# Mutating a minibinder against archaeal ribosomal protein S15

The target is the 30S ribosomal protein S15 from Archaea.

Target sequence: MARWKTGKRPSKGRRPPAQPQKRIKKLNESRQVHFKYDLSRILSETDLEEGQKNSLTASLLVISTRRGIAEAKEYLKGKVEDGVIDESLYDKITSLLDRYSKWR

Starting binder sequence: SNPSVAEIIELHIEAIDDAKSYDKAQFYYDVGVQFVNGNFSLGKFKSAADANEAKRRLEDALEEVRARH

Modelled complex:
Amino acid sequence: MARWKTGKRPSKGRRPPAQPQKRIKKLNESRQVHFKYDLSRILSETDLEEGQKNSLTASLLVISTRRGIAEAKEYLKGKVEDGVIDESLYDKITSLLDRYSKWR
Amino acid sequence: SNPSVAEIIELHIEAIDDAKSYDKAQFYYDVGVQFVNGNFSLGKFKSAADANEAKRRLEDALEEVRARH
């Protein structure tokens, strides 16, 4: 059947806990537009290619929203290790992620 | 720990599918189409049909990514 309908449901990462548990920090969905705008401004000050900027923006938005802030930071750390971004940019973006996050 | 291009496209499709409003579905589509370097604007989303078309287009992009790999 269609591949995007593999029967996979987003039942992970957003399930109600069986009992009170630690919350997961995720990007605040109601503030996503402002997050994207501020991220765009940060990236505009870099010499990254437009394709790289688009890739970072899309990945950060969906990872931080659907996985969590910790996972978005791990993604960014991988980008630092690969030499795609430097530590200064990493610090700016992780600060932005924290600013727009909330416990879920 | 680093999601693949296909995985990121899948996350966008899922986000559109789970969106609570047409504006949110459009937000995820606009970001997703830029990610795949797509050339298809759908204009303002006005109905569920627009969101379903957005998912279909990103699914086509997903297919192309998987076929190249």

All structures and binding outcomes here are computed predictions, not laboratory measurements.

## Step 1: Pro3Leu + Glu59Leu

The starting binder is the first reference. Its loop residue Pro3 rests against target Ile63, while its Glu59, in helix 3, has no stable target contact. Changing both to leucine is predicted to be very harmful. No reliable binding pose emerges, and neither mutation can be blamed alone.

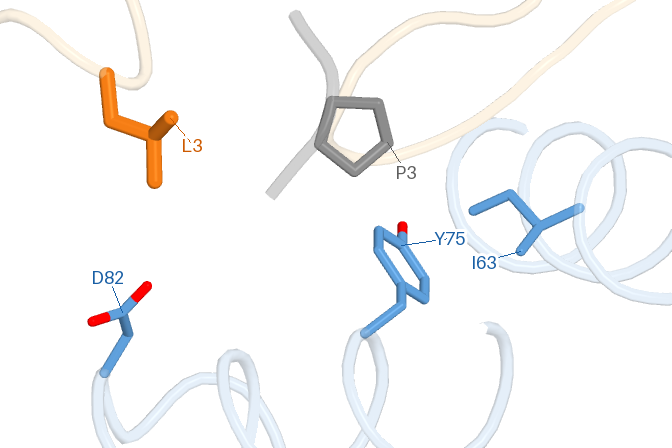
Pro3Leu overlaid on the reference pose, with the old side chain gray, the new one orange and target Ile63, Tyr75 and Asp82 blue. Dashes in these pictures mark polar contacts in a single prediction; the text counts only contacts that most of the models share.

## Step 2: His12Phe

Binder His12, in helix 1, lies against target Ala58 and Val62. With phenylalanine there, predicted affinity rises, and this variant becomes the reference. The new ring touches the same pair in a shifted pose, and binder Leu11 reaches target Ile63. A nonpolar aromatic ring probably suits these hydrophobic side chains better than a polar imidazole.

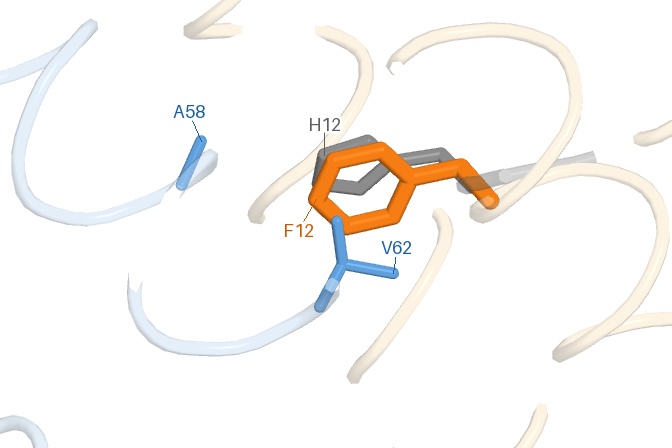
His12Phe beside target Ala58 and Val62.

## Step 3: Tyr22Phe

Binder Tyr22, in helix 2, makes no lasting contact with the target. Removing its hydroxyl is predicted to be harmless but brings no gain, so the reference stands. Phenylalanine also stays clear of the target, which likely explains the indifference.

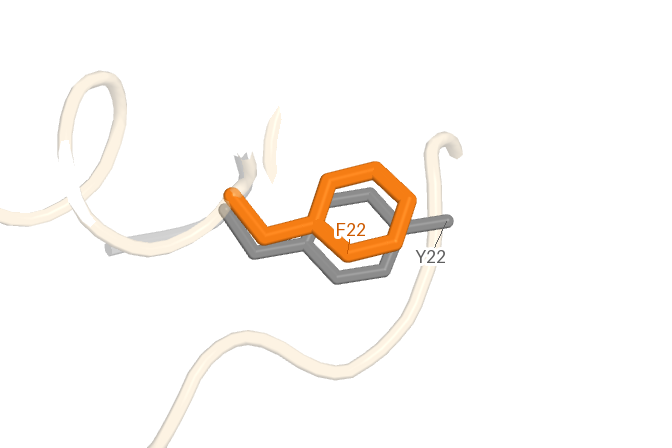
Tyr22Phe, with no target residue close enough to draw.

## Step 4: Val31Ile

In helix 2, binder Val31 touches target Lys36 and Ala58. Isoleucine leaves predicted affinity about the same, and valine is retained. Although the pose moves, the side chain keeps both partners, suggesting room for an extra carbon but no reward for it.

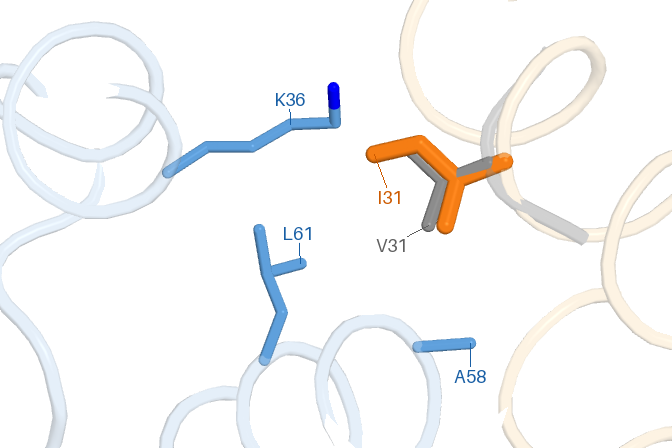
Val31Ile among target Lys36, Ala58 and Leu61.

## Step 5: Asp18Trp

Binder Asp18, in helix 1, lies against target Arg66 and forms a salt bridge with it. Tryptophan makes a far poorer predicted binder and is discarded. The indole still touches the arginine, but that packing apparently cannot replace the pairing of opposite charges.

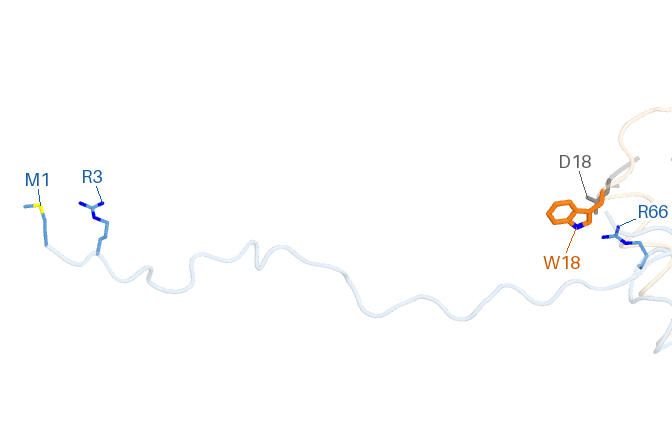
Asp18Trp with target Met1, Arg3 and Arg66.

## Step 6: Pro3Leu + Glu14Gln

Binder Pro3 now contacts target Ile63 and Tyr75, and binder Glu14, in helix 1, forms a salt bridge with target Arg66. With leucine and glutamine in their places, the modelled interface improves, and both mutations enter the reference.

Leu3 keeps only the Ile63 contact, and Gln14 merely grazes Arg66. Elsewhere, binder Ala15 meets that arginine, and binder Tyr28 and Asn39 gain hydrogen bonds to target Glu29 and Ser55, respectively. These gains may outweigh the lost salt bridge and some lost packing, but the two mutations' contributions cannot be separated.

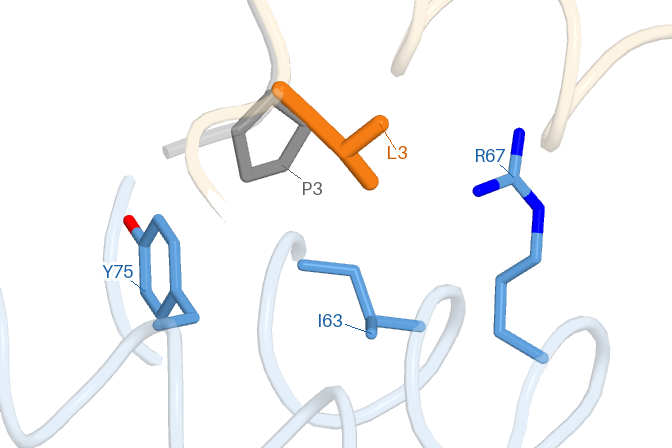
Pro3Leu near target Ile63, Arg67 and Tyr75.

## Step 7: Asp30Glu

Binder Asp30, in helix 2, has no consistent partner on the target. On lengthening it to glutamate, predicted affinity falls sharply, so aspartate stays. Glu30 finds no partner either, but the pose changes: binder Asn39 loses its bond to target Ser55, and binder Leu42 leaves target Gly51 and Gln52. The contacts do not explain why so mild a mutation moves the binder.

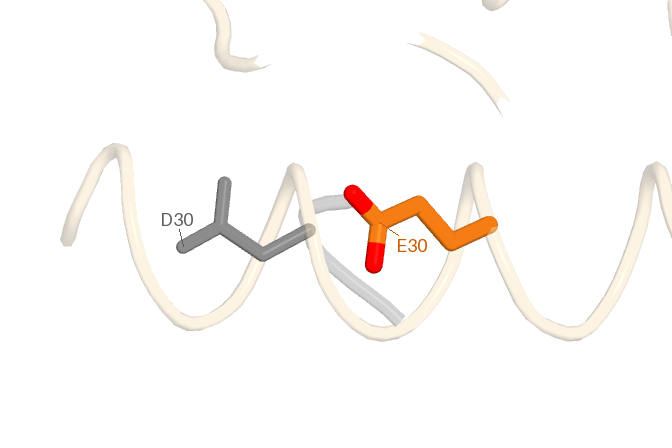
Asp30Glu, with no target residue within drawing range.

## Step 8: Phe12His

Binder Phe12, which covers target Ala58 and Val62, reverts to histidine. The modelled interface deteriorates greatly, and the reference is unchanged. Histidine touches the same pair, while binder Lys24 loses its bond to the backbone of target Glu29. As in step 2, the ring's polarity seems to matter even when its neighbours are the same.

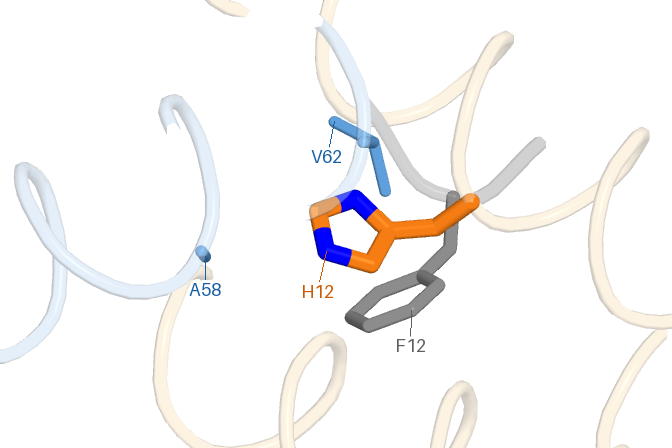
Phe12His next to target Ala58 and Val62.

## Step 9: Phe35His + Asn39Tyr

In helix 2, binder Phe35 leans on target Ala58, and binder Asn39 hydrogen-bonds to target Ser55. The double mutation is predicted to be severely harmful and is dropped. The binder can no longer be placed with confidence. A more polar ring at position 35, extra bulk at 39, or both could be responsible.

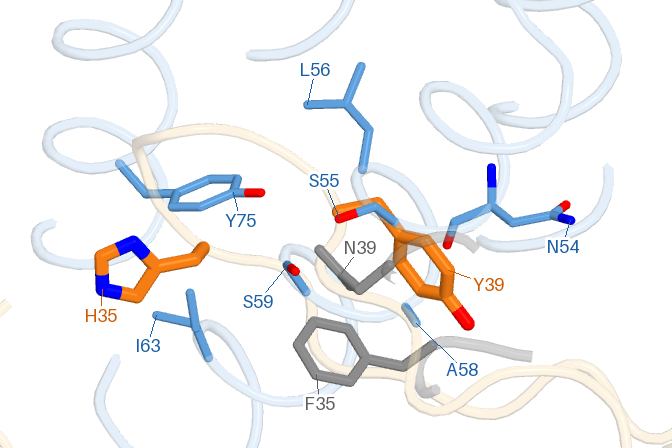
Phe35His + Asn39Tyr overlaid on the reference pose, near target Asn54, Ser55, Ala58 and Ser59.

## Step 10: Lys24Tyr

Binder Lys24, in helix 2, hydrogen-bonds to target Gln32 and the backbone of target Glu29. With tyrosine, predicted affinity falls steeply, and lysine is kept. The ring rests on Glu29 but makes neither bond, and binder Asn39 and Leu42 lose contacts as the pose shifts. Lysine's flexible chain and amino group probably help hold the helix in position.

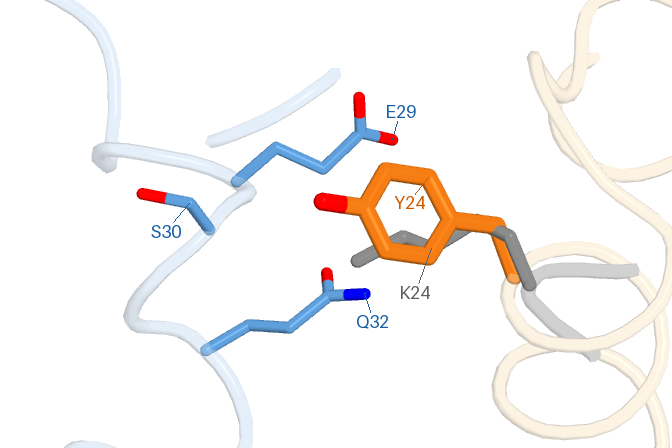
Lys24Tyr beside target Glu29, Ser30 and Gln32.

## Step 11: Gln14Glu + Phe35His

Binder Gln14 brushes target Arg66, and binder Phe35 contacts target Ala58. Mutating both gives a much poorer predicted binder, which is set aside. Each new residue keeps its predecessor's contact, with no salt bridge from Glu14, but the binder moves and its Asn39 and Leu42 lose their partners. Histidine may be too polar for position 35, though neither this step nor step 9 isolates it.

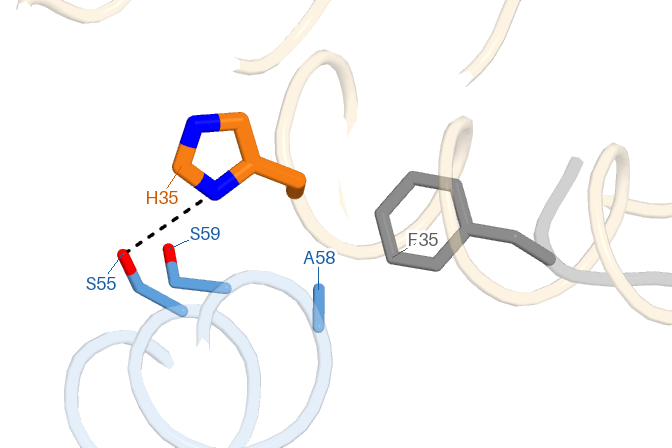
Phe35His with target Ser55, Ala58 and Ser59.

## Step 12: Tyr28Arg

Binder Tyr28, in helix 2, hydrogen-bonds to target Glu29 and Gln32 and nestles against target Gln32, Leu61 and Thr65. Arginine is predicted to be highly harmful and is rejected. No dependable pose is found. Arginine can donate hydrogen bonds, but presumably cannot reproduce the ring's fit on this partly nonpolar surface.

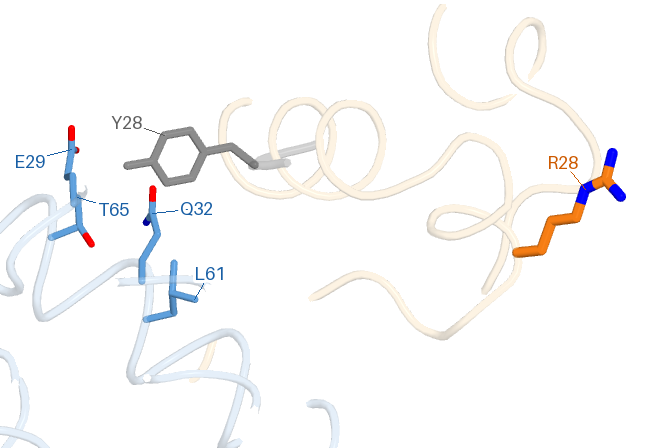
Tyr28Arg overlaid on the reference pose, among target Glu29, Gln32, Leu61 and Thr65.

## Step 13: Phe12Ala

The binder's Phe12 ring, lying over target Ala58 and Val62, is trimmed to alanine. Predicted affinity falls far below that of the reference, which stands. The binder's placement becomes uncertain, probably because a methyl group is too small to cover this hydrophobic patch.

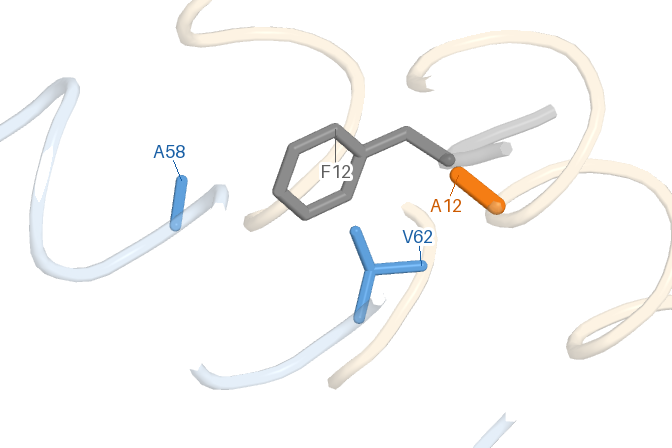
Phe12Ala with target Ala58 and Val62.

## Step 14: Phe12Leu

Leucine now replaces binder Phe12 opposite target Ala58 and Val62. The modelled interface deteriorates markedly, so phenylalanine remains. Leucine reaches only Val62, and in the altered pose binder Leu11 loses target Ile63 and Arg67. Hydrophobicity alone seems insufficient without a ring broad enough to span the patch.

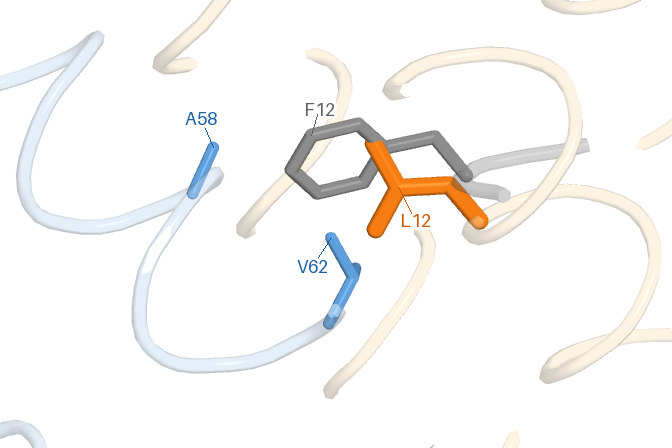
Phe12Leu facing target Ala58 and Val62.

## Step 15: Leu11Arg

Binder Leu11, in helix 1, sits among target Val62, Ile63, Arg66 and Arg67. Arginine here yields a far poorer predicted binder and is not adopted. There is no trustworthy pose to inspect, but a positive charge is likely unwelcome beside two hydrophobic residues and two arginines.

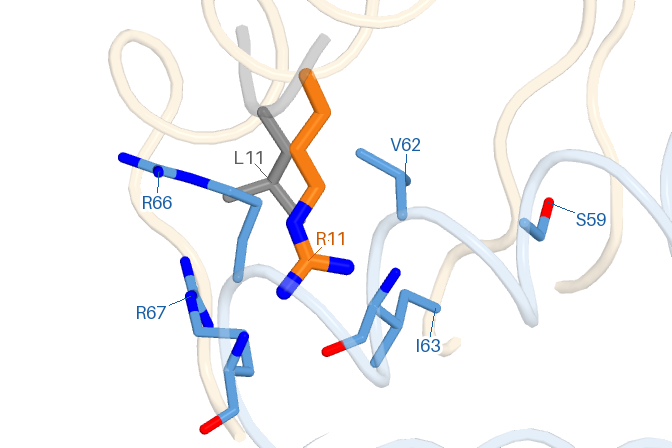
Leu11Arg overlaid on the reference pose, near target Val62, Ile63, Arg66 and Arg67.

## Step 16: Ile8Asn

Binder Ile8, in helix 1, only skims target Ser59, Val62 and Ile63. Asparagine is predicted to be very harmful, and isoleucine stays. Asn8 hydrogen-bonds to Ser59, but the binder shifts to meet target Trp4, and its Leu11, Ala15 and Asp18 lose packing contacts. The new bond apparently cannot compensate for displacing helix 1.

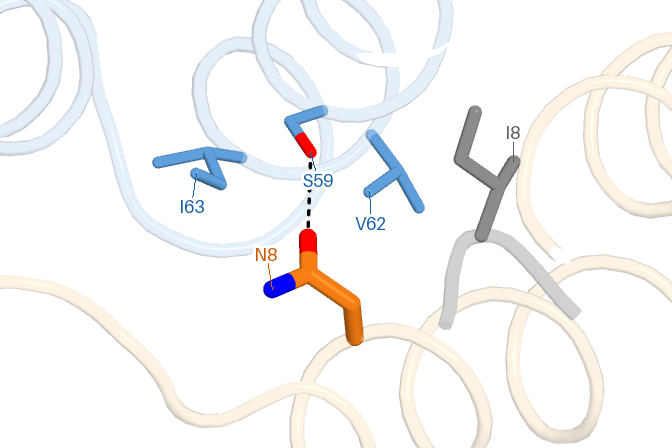
Ile8Asn beside target Ser59, Val62 and Ile63.

## Step 17: Leu11Phe + Gln34Tyr

Binder Leu11 contacts target Val62, Ile63, Arg66 and Arg67, while binder Gln34, in helix 2, touches and hydrogen-bonds to target Asn54. With both made aromatic, predicted affinity falls substantially, and neither is kept. Tyr34 preserves both interactions with Asn54. Phe11 meets target Val62, Thr65 and Arg66 in a changed pose, and binder Asp18 loses its salt bridge. Crowding at position 11 is plausible, but Tyr34 may also contribute.

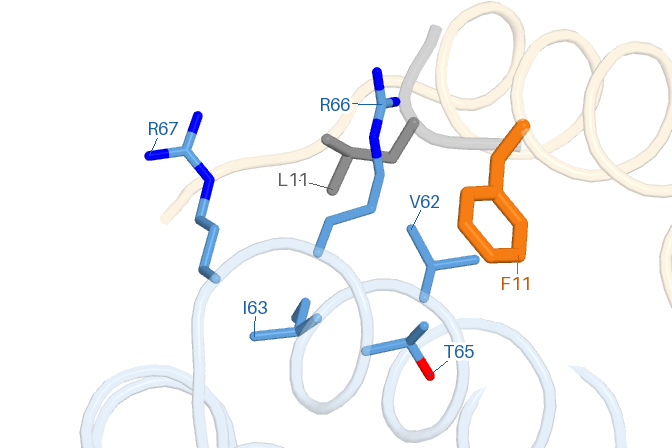
Leu11Phe among target Val62, Ile63, Thr65, Arg66 and Arg67.

## Step 18: Ser41Gly

Binder Ser41, in helix 2, makes only glancing contact with target Gly51. Glycine is predicted to be helpful and joins the reference. It has no stable target contact itself, but binder Ile8 and Phe35 now reach target Ser59, while binder Leu11 loses target Arg66 and binder Tyr28 its bond to target Glu29. Removing the side chain may let the helices settle, though the contacts offer no clear explanation.

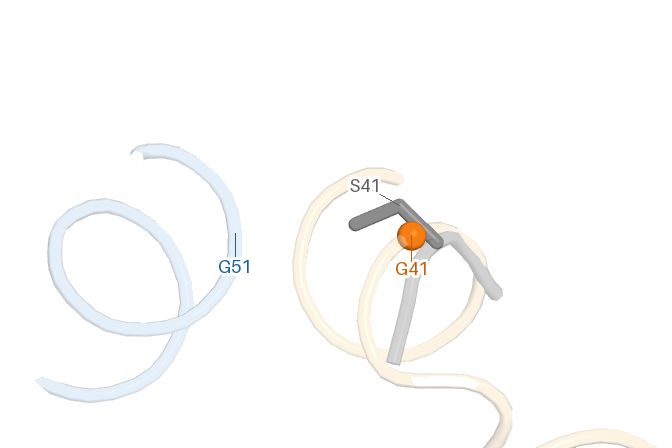
Ser41Gly near target Gly51.

## Step 19: Phe12His + Gln14Glu

Binder Phe12, against target Ala58 and Val62, and binder Gln14, at the edge of target Arg66, return to their starting identities. The modelled interface deteriorates severely, and the reference is retained. His12 keeps both neighbours and Glu14 regains its salt bridge, but the pose shifts and binder Leu11 leaves target Ile63 and Arg67. Step 8 suggests that histidine alone could account for the decline.

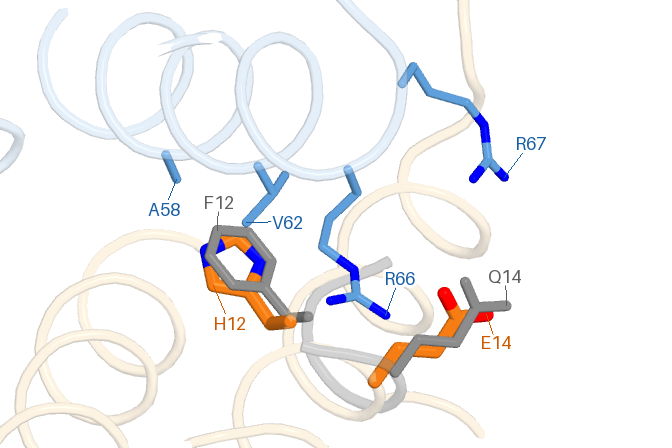
Phe12His + Gln14Glu with target Ala58, Val62, Arg66 and Arg67.

## The final design

The best design is the reference from step 18, carrying Pro3Leu + His12Phe + Glu14Gln + Ser41Gly. It is a far better predicted binder than the starting design, and its interface is modelled with confidence.

Final binder sequence: SNLSVAEIIELFIQAIDDAKSYDKAQFYYDVGVQFVNGNFGLGKFKSAADANEAKRRLEDALEEVRARH

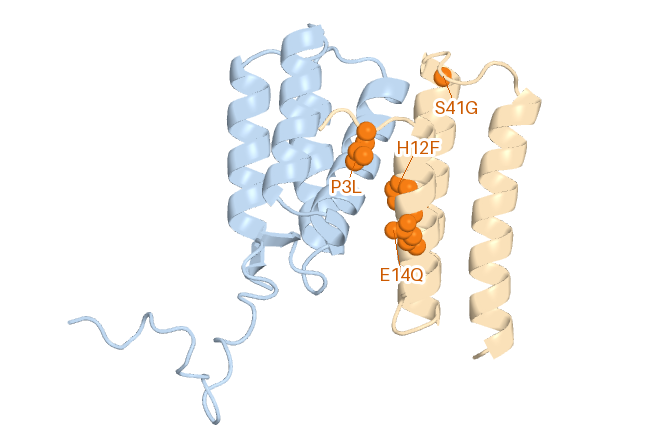
The final complex, with the target pale blue, the binder pale orange and side chains that differ from the start as orange spheres.

## What this target wants from a binder

The predictions favor two binder helices covering the target's nonpolar Ala58, Leu61, Val62 and Ile63, with polar contacts around the edges. On binder helix 1, the clearest preference is phenylalanine at position 12, where histidine, leucine and alanine all fare worse. The aliphatic Ile8 and Leu11 extend this hydrophobic face, and the acidic Asp18 pairs with target Arg66.

On binder helix 2, the predictions favor Lys24 as a hydrogen-bond donor and Tyr28 for both ring packing and hydrogen bonding. Binder Phe27, Val31, Phe35 and Leu42 add nonpolar packing, with isoleucine tolerated at 31, while Gln34 and Asn39 supply hydrogen bonds. Of this supporting group, only position 31 is tested alone. Binder Gly41 is favored on its own, and Leu3 and Gln14 as a pair.

The predictions argue against putting polar or charged side chains on the hydrophobic face of helix 1, shrinking Phe12, replacing Tyr28 with arginine, or trading Asp18 and Lys24 for aromatic bulk. An added hydrogen bond or salt bridge need not raise predicted affinity, and even a conservative mutation outside the contact surface, such as Asp30Glu, can greatly lower it.